Engineer: The target is YbgC, an acyl-CoA thioester hydrolase from Enterobacteriaceae. The site combines a helical face, the edge of a neighbouring strand and nearby loops.

Target sequence: MVYHASYVAFYERARTEMLRHHHFSQQVLLAERVAFVVRKMTLEYYAPARLDDMLEVQTEITSMRGTALVFTQRIVNAENTLLNEAEVLIVCVDPTQNEASCAS

Starting nanobody, numbered sequentially like the target: QVQLVESGGGLVQPGGSLRLSCAASGFTSGISTWGWYRQAPGKQRELVARFSSGGSTDYADSVKGRFTISGDNAKNTVYLQMNSLKPEDTAVYYCNARIIFRGVIIISINYWGQGTQVTVSS

Predicted complex (target, then binder):
Amino acid sequence: MVYHASYVAFYERARTEMLRHHHFSQQVLLAERVAFVVRKMTLEYYAPARLDDMLEVQTEITSMRGTALVFTQRIVNAENTLLNEAEVLIVCVDPTQNEASCAS
Amino acid sequence: QVQLVESGGGLVQPGGSLRLSCAASGFTSGISTWGWYRQAPGKQRELVARFSSGGSTDYADSVKGRFTISGDNAKNTVYLQMNSLKPEDTAVYYCNARIIFRGVIIISINYWGQGTQVTVSS
């Protein structure tokens, strides 16, 4: 059994990879003062993962407005059975000023 | 910044043809898999055709022999040639691009277009 806390870590890793691909542009490098803070995360647990399951974390951005991003993420097994689903609200902040635009 | 834009939808009579296009912009890494999906009113979104960077293709049984997915790497564009259209093909058609990272877990990053309407009307 994969512990439910591990899903949160898998989701975070996938969001990091997605954001890195958006952040290879020169504009992202110039906006180094933008941090991404999880404001809310809602998970639905549908079925357990087995210890040896090959898991796939599917990630997409479903909303981008001003200072907020919404990610929709799912975890499936090798049979494409849905195990978990998450909606993640991320706010974009300048660590020194509290607010920043999410637009890139 | 990352965008998929579909085009080529419209109204066509049964037996007609349409060619859908999906232009990708803002992608700086290789796309692992292109897909066309469709969603008819009141139905779930379903796979129509898939094209991997390795050259393999996959089609829904309902469209085999009628639809062809193809790509133009120079234009960062994928196409769906739809022939012998039937009223059952009426749907919003969505372009999907996936970037896949393989490791201890598989990470799949999905991008979707806004959709283009295809209407096959008798």

Where does it sit?

Analyst: All structures and binding effects here are computed predictions, not measurements. Binder Ile106, Ser108 and Asn110, in CDR3, pair backbone to backbone with target Leu55, Val57 and Thr59. The alternating binder residues Ile105, Ile107, Ile109 and Tyr111 face the helix, and Ser29 in CDR1 hydrogen-bonds to target His21.

Engineer: What happens with F101L, G103E, N110S and Y111R in the binder?

Analyst: The variant ranks far lower. It has no reliable pose, so contacts cannot explain why. Binder Phe101 and Tyr111 originally rest against target His21 and Met18, and arginine may be a poor partner for that nonpolar methionine.

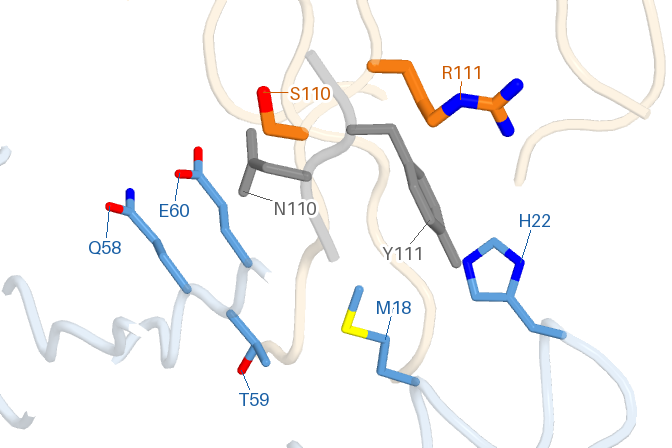
N110S and Y111R, with old side chains gray, new ones orange, and target Met18, His22 and Thr59 blue. Each close-up shows one of several predicted models, with close polar atoms joined by dashes; the text counts only contacts that most of the models share.

Engineer: And S29R, I105F, S108N and I109Y?

Analyst: Predicted binding is reduced. Binder Phe105 and Tyr109 reach more of the target, and Asn108 keeps serine's contacts, but Arg29 loses the hydrogen bond to target His21. That loss or the extra bulk could be responsible; added contacts alone guarantee nothing.

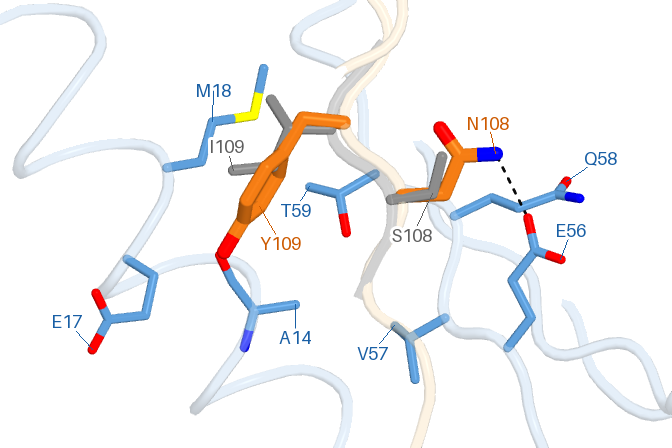
S108N and I109Y with target Ala14, Met18, Glu56 and Thr59.

Engineer: What about S29A, I106R, I109V and N110L?

Analyst: This ranks lower. Binder Arg106 gains a salt bridge to target Glu56 but gives up isoleucine's contact with Met54 and backbone bond to Leu55. The hydrogen bond to target His21 also goes. The new charge pair apparently cannot cover the losses.

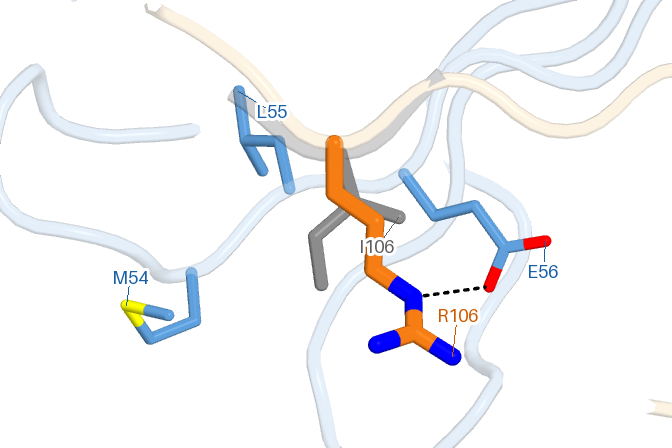
I106R beside target Met54, Leu55 and Glu56.

Engineer: What does N110Y do?

Analyst: Predicted binding is improved, and this becomes the working design. Binder Tyr110 keeps the backbone bond to target Thr59 and lays its side chain against Gln58, while binder Arg98 gains a salt bridge to target Glu56. The ring probably covers strand surface that asparagine leaves open.

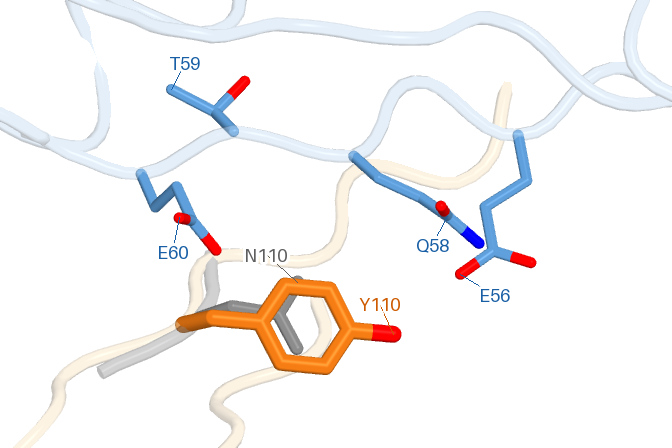
N110Y with target Glu56, Gln58 and Thr59.

Engineer: How do S29Q, F101R, S108F and I109S fare?

Analyst: Their predicted effect is strongly negative, and the binder cannot be placed with confidence. Its small Ser108 had hydrogen-bonded to target Glu56, which a phenylalanine side chain cannot do. Serine at 109 would also offer less surface to target Met18. Neither cause is isolated.

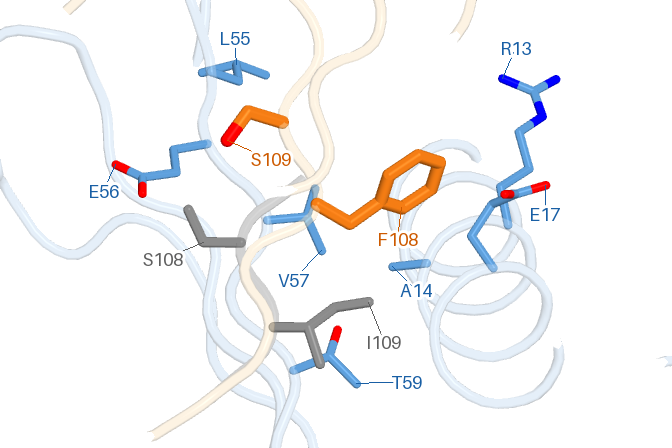
S108F and I109S near target Glu17, Glu56 and Thr59.

Engineer: And F101L, V104A, I105P and I109L?

Analyst: The variant ranks higher, so all four enter the working design. Binder Leu101 settles against target Glu17, which phenylalanine only grazed, and Ala104 makes a backbone hydrogen bond to target Arg13. Binder Pro105 extends its contact from target Phe10 to Leu55 and Val57, while Leu109 adds target His21 to Glu17 and Met18. These nonpolar shapes seem to fit the helix and strand more closely, though the credit is shared.

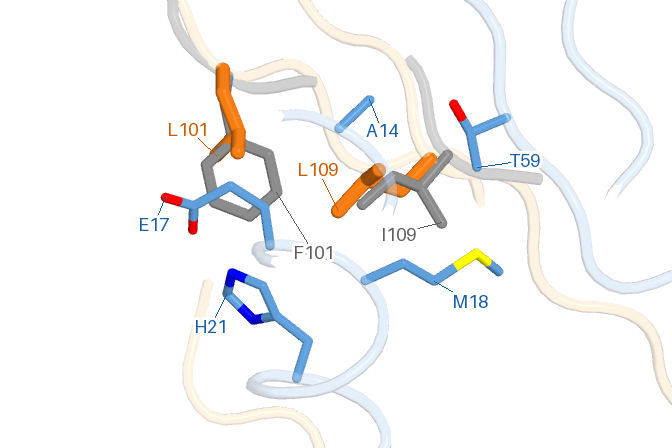
I109L and F101L with target Glu17, Met18 and His21.

Engineer: What about P105V, I106L, S108K and Y111F?

Analyst: Together they are predicted to be harmful. Binder Lys108 forms a salt bridge with target Glu56 while binder Arg98 loses its own, suggesting competition for one acid. Binder Val105 keeps proline's contacts, but Leu106 loses target Met54, and Phe111 lacks the hydroxyl that bonded to the backbone of target Met18.

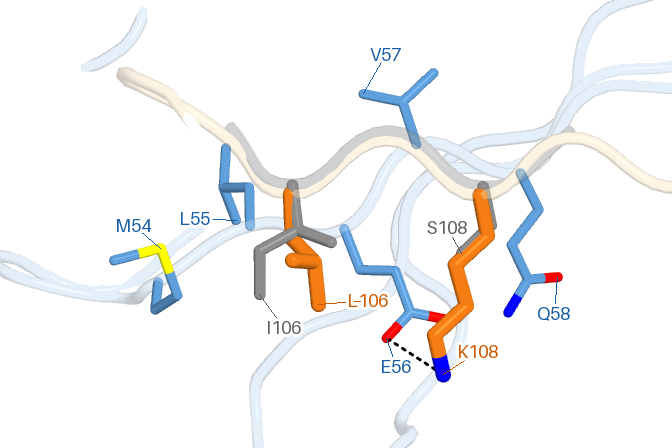
S108K and I106L along target Met54, Glu56 and Gln58.

Engineer: What comes of R98L, P105L, Y110P and Y111L?

Analyst: Predicted binding is greatly reduced, with no dependable pose. Proline has no backbone NH, so at binder position 110 it could disrupt pairing with target Thr59. Leucine at 98 also cannot keep the salt bridge to target Glu56.

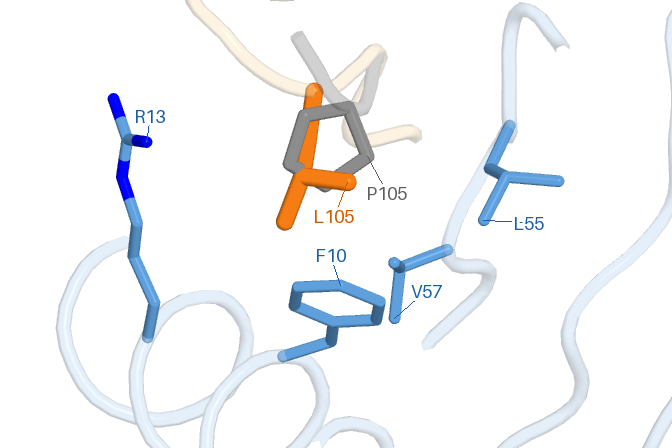
P105L among target Phe10, Arg13, Leu55 and Val57.

Engineer: And S29D alone?

Analyst: Predicted binding is essentially unchanged, so the working design keeps Ser29. Aspartate preserves the hydrogen bond to target His21 and adds a salt bridge to target Arg20. The cost of drawing those charges away from water may cancel their attraction.

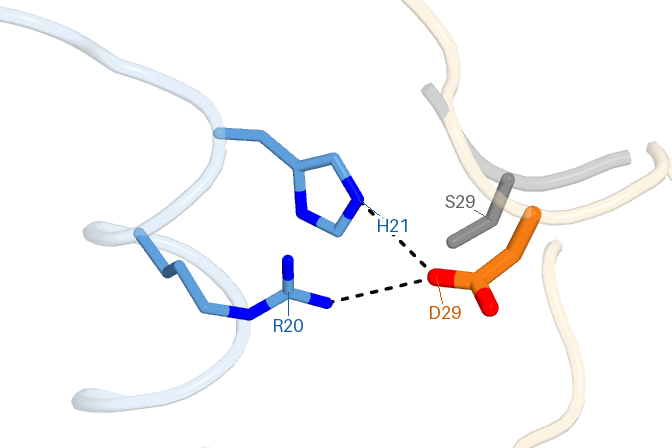
S29D beside target Arg20 and His21.

Engineer: What if S29D comes with P105I, S108T and Y110H?

Analyst: That combination ranks lower. Binder Ile105 retains target Phe10 but loses Leu55 and Val57, His110 leaves target Gln58, and the binder's Arg98 salt bridge disappears. Binder Thr108 keeps serine's contacts, so the undoing of earlier gains is the likelier explanation.

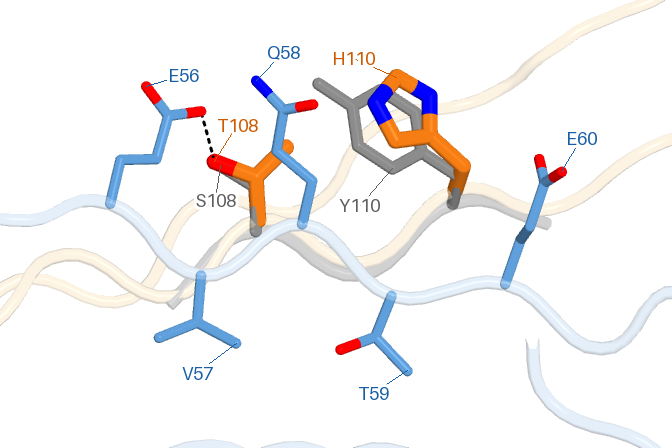
S108T and Y110H with target Glu56, Gln58 and Thr59.

Engineer: How about I99L, A104N, L109Q and Y110F?

Analyst: The predicted effect is negative. Binder Phe110 keeps tyrosine's contacts, but Asn104 loses the backbone bond to target Arg13. Binder Gln109 gives up target Glu17 and hydrogen-bonds to target His21, while binder Ser29 loses that partner. A polar amide may suit this helical surface less than leucine does.

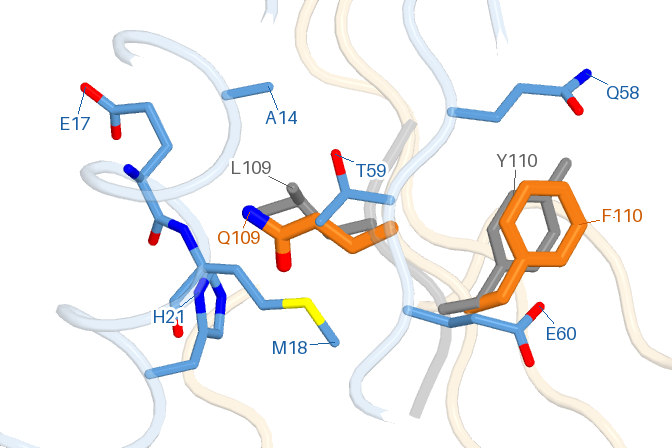
Y110F and L109Q near target Glu17, Met18, His21 and Gln58.

Engineer: And G26D, R98Y, L101S and S108D?

Analyst: This ranks much lower, and its placement is uncertain. Binder Arg98 and Ser108 both engage target Glu56 in the working design. Removing the positive charge and putting an acid beside that glutamate plausibly turns attraction into repulsion.

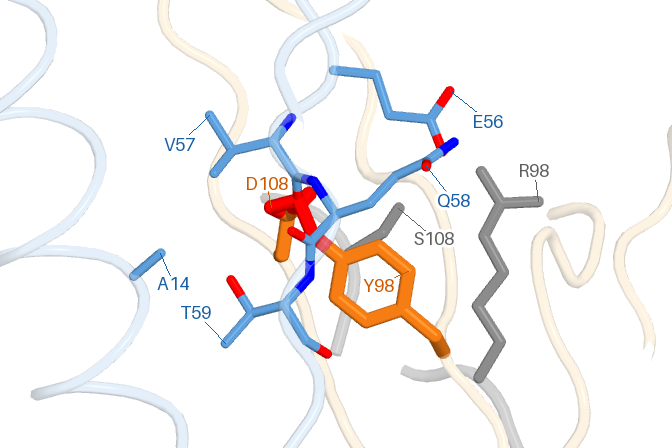
S108D and R98Y with target Glu56, Val57 and Gln58.

Engineer: What do G26I, S29G, L101E and P105K do?

Analyst: They are predicted to be very harmful. No trustworthy pose emerges, so the old contacts are the only guide. Binder Glu101 would face a like charge in target Glu17, and Lys105 would bring charge into the target's nonpolar Phe10, Leu55 and Val57 patch.

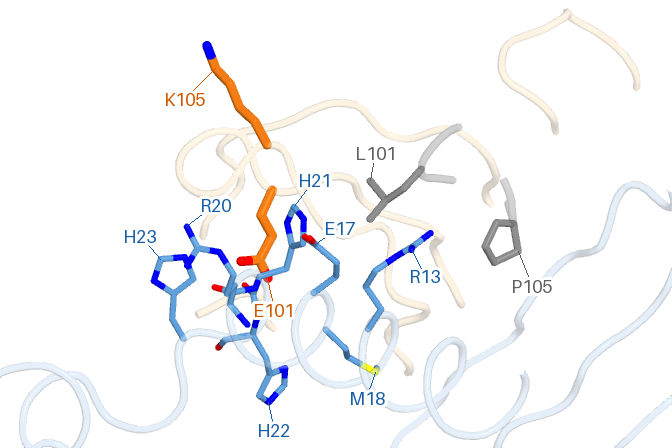
P105K and L101E laid onto the earlier design's pose, with target Arg13, Glu17 and His21.

Engineer: What about I99T, G103R, I106L and Y111L?

Analyst: Predicted binding is sharply reduced. Binder Arg103 lands near target Arg13, where repulsion is likely. Binder Leu106 loses target Met54, Leu111 loses the hydrogen bond to the target's Met18 backbone, and Ser29 no longer bonds to target His21. Several penalties may add up.

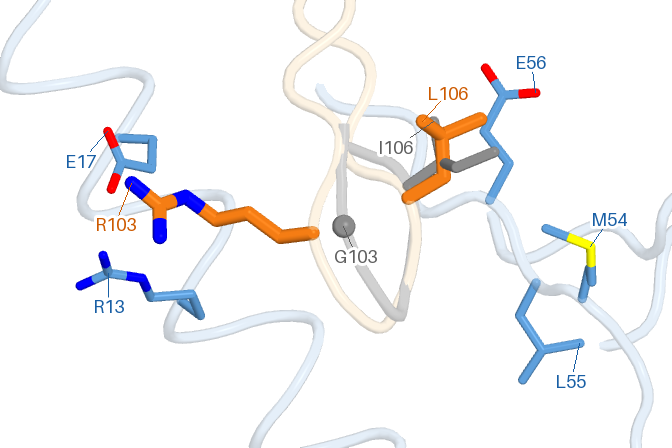
I106L and G103R near target Arg13, Met54 and Glu56.

Engineer: And S29I, I99L, I106L and S108T?

Analyst: The variant ranks lower. Binder Ile29 drops the bond to target His21, although binder Thr28 picks one up. Strand pairing survives, but binder Leu106 and Thr108 lose target Met54 and Gln58 respectively. Each variant with I106L loses that methionine contact, suggesting that isoleucine's branching matters.

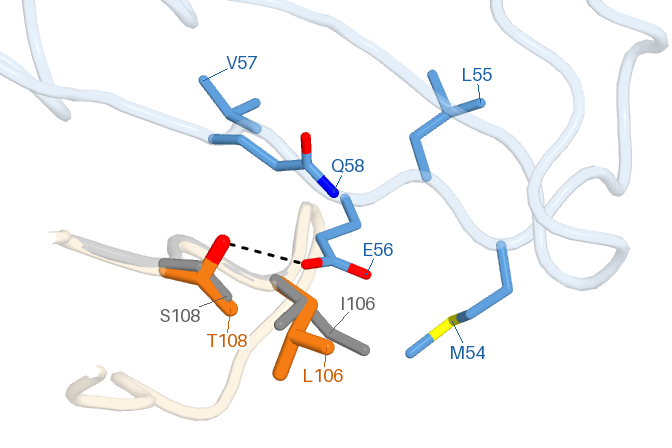
S108T and I106L beside target Met54, Glu56 and Gln58.

Engineer: How do G26R, S29D, G30P and Y111W fare?

Analyst: Their predicted effect is positive, and all join the working design. Binder Trp111 trades tyrosine's bond to the target Met18 backbone for one to His22, and covers target Met18, His21 and His22. Binder Gln1 and Val2 gain backbone bonds to target His23 and His22, while Asp29 holds target His21. Binder Arg26 only brushes target His23, and Pro30 makes no lasting contact. The larger ring is a plausible contributor, but no variant isolates it.

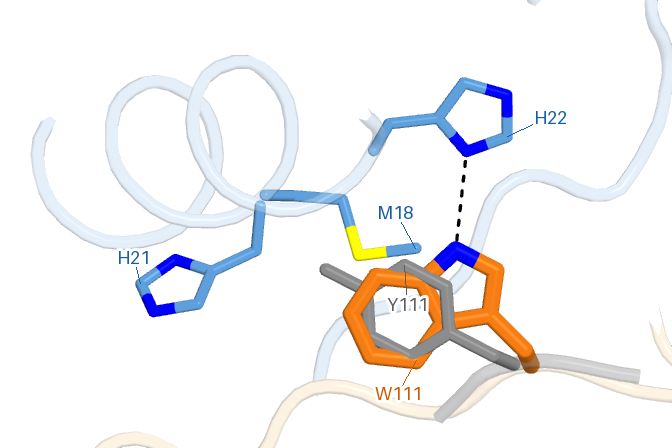
Y111W with target Met18, His21 and His22.

Engineer: What about T28L, I106N, I107V and S108L?

Analyst: That ranks far lower, without a credible pose. The leucines remove hydroxyls that bonded to target His23 and Glu56. Binder Asn106 and Val107 would offer less nonpolar surface to target Met54 and to Arg13 and Ala14, respectively. Any of these could contribute.

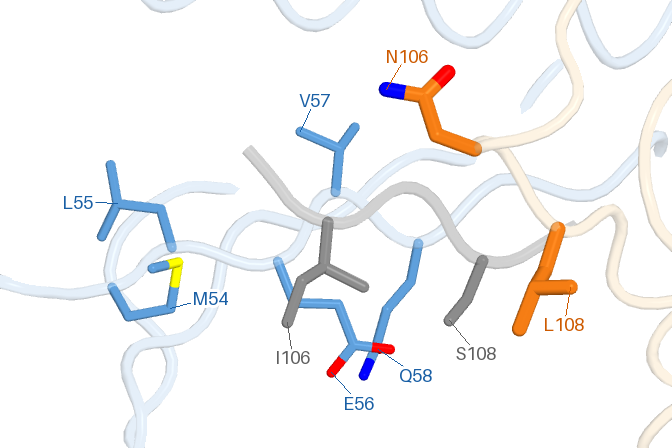
S108L and I106N laid onto the earlier design's pose, with target Met54, Glu56 and Gln58.

Engineer: Which design ranks highest overall?

Analyst: The one carrying G26R, S29D, G30P, F101L, V104A, I105P, I109L, N110Y and Y111W. It ranks far higher than the start, and its interface is confidently predicted.

Final sequence: QVQLVESGGGLVQPGGSLRLSCAASRFTDPISTWGWYRQAPGKQRELVARFSSGGSTDYADSVKGRFTISGDNAKNTVYLQMNSLKPEDTAVYYCNARIILRGAPIISLYWWGQGTQVTVSS

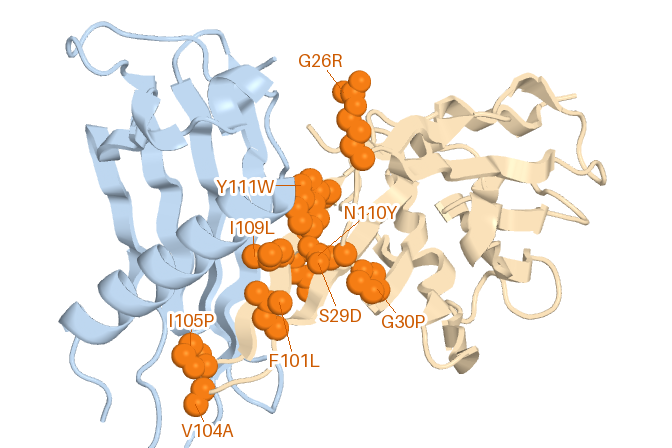
The final complex, with the target pale blue, the binder pale orange and side chains that differ from the start as orange spheres.

Engineer: What does this target want from a binder?

Analyst: The predictions favor a CDR3 strand whose positions 106, 108 and 110 pair with target Leu55, Val57 and Thr59. Along it, they prefer isoleucine at 106 against target Met54, a small serine at 108 sharing target Glu56 with binder Arg98, and tyrosine at 110 over target Gln58. Only that tyrosine's benefit is shown by a single change.

Toward the helix, they favor nonpolar binder residues: Leu101, Pro105, Ile107 and Leu109, plus a large hydrogen-bonding ring at 111. Serine or aspartate at binder position 29 suits target His21.

They argue against like charges near target Arg13, Glu17 or Glu56, polar replacements at binder positions 105, 106 and 109, bulk at 108, and proline at 110. Those warnings are inferences from changes made in groups.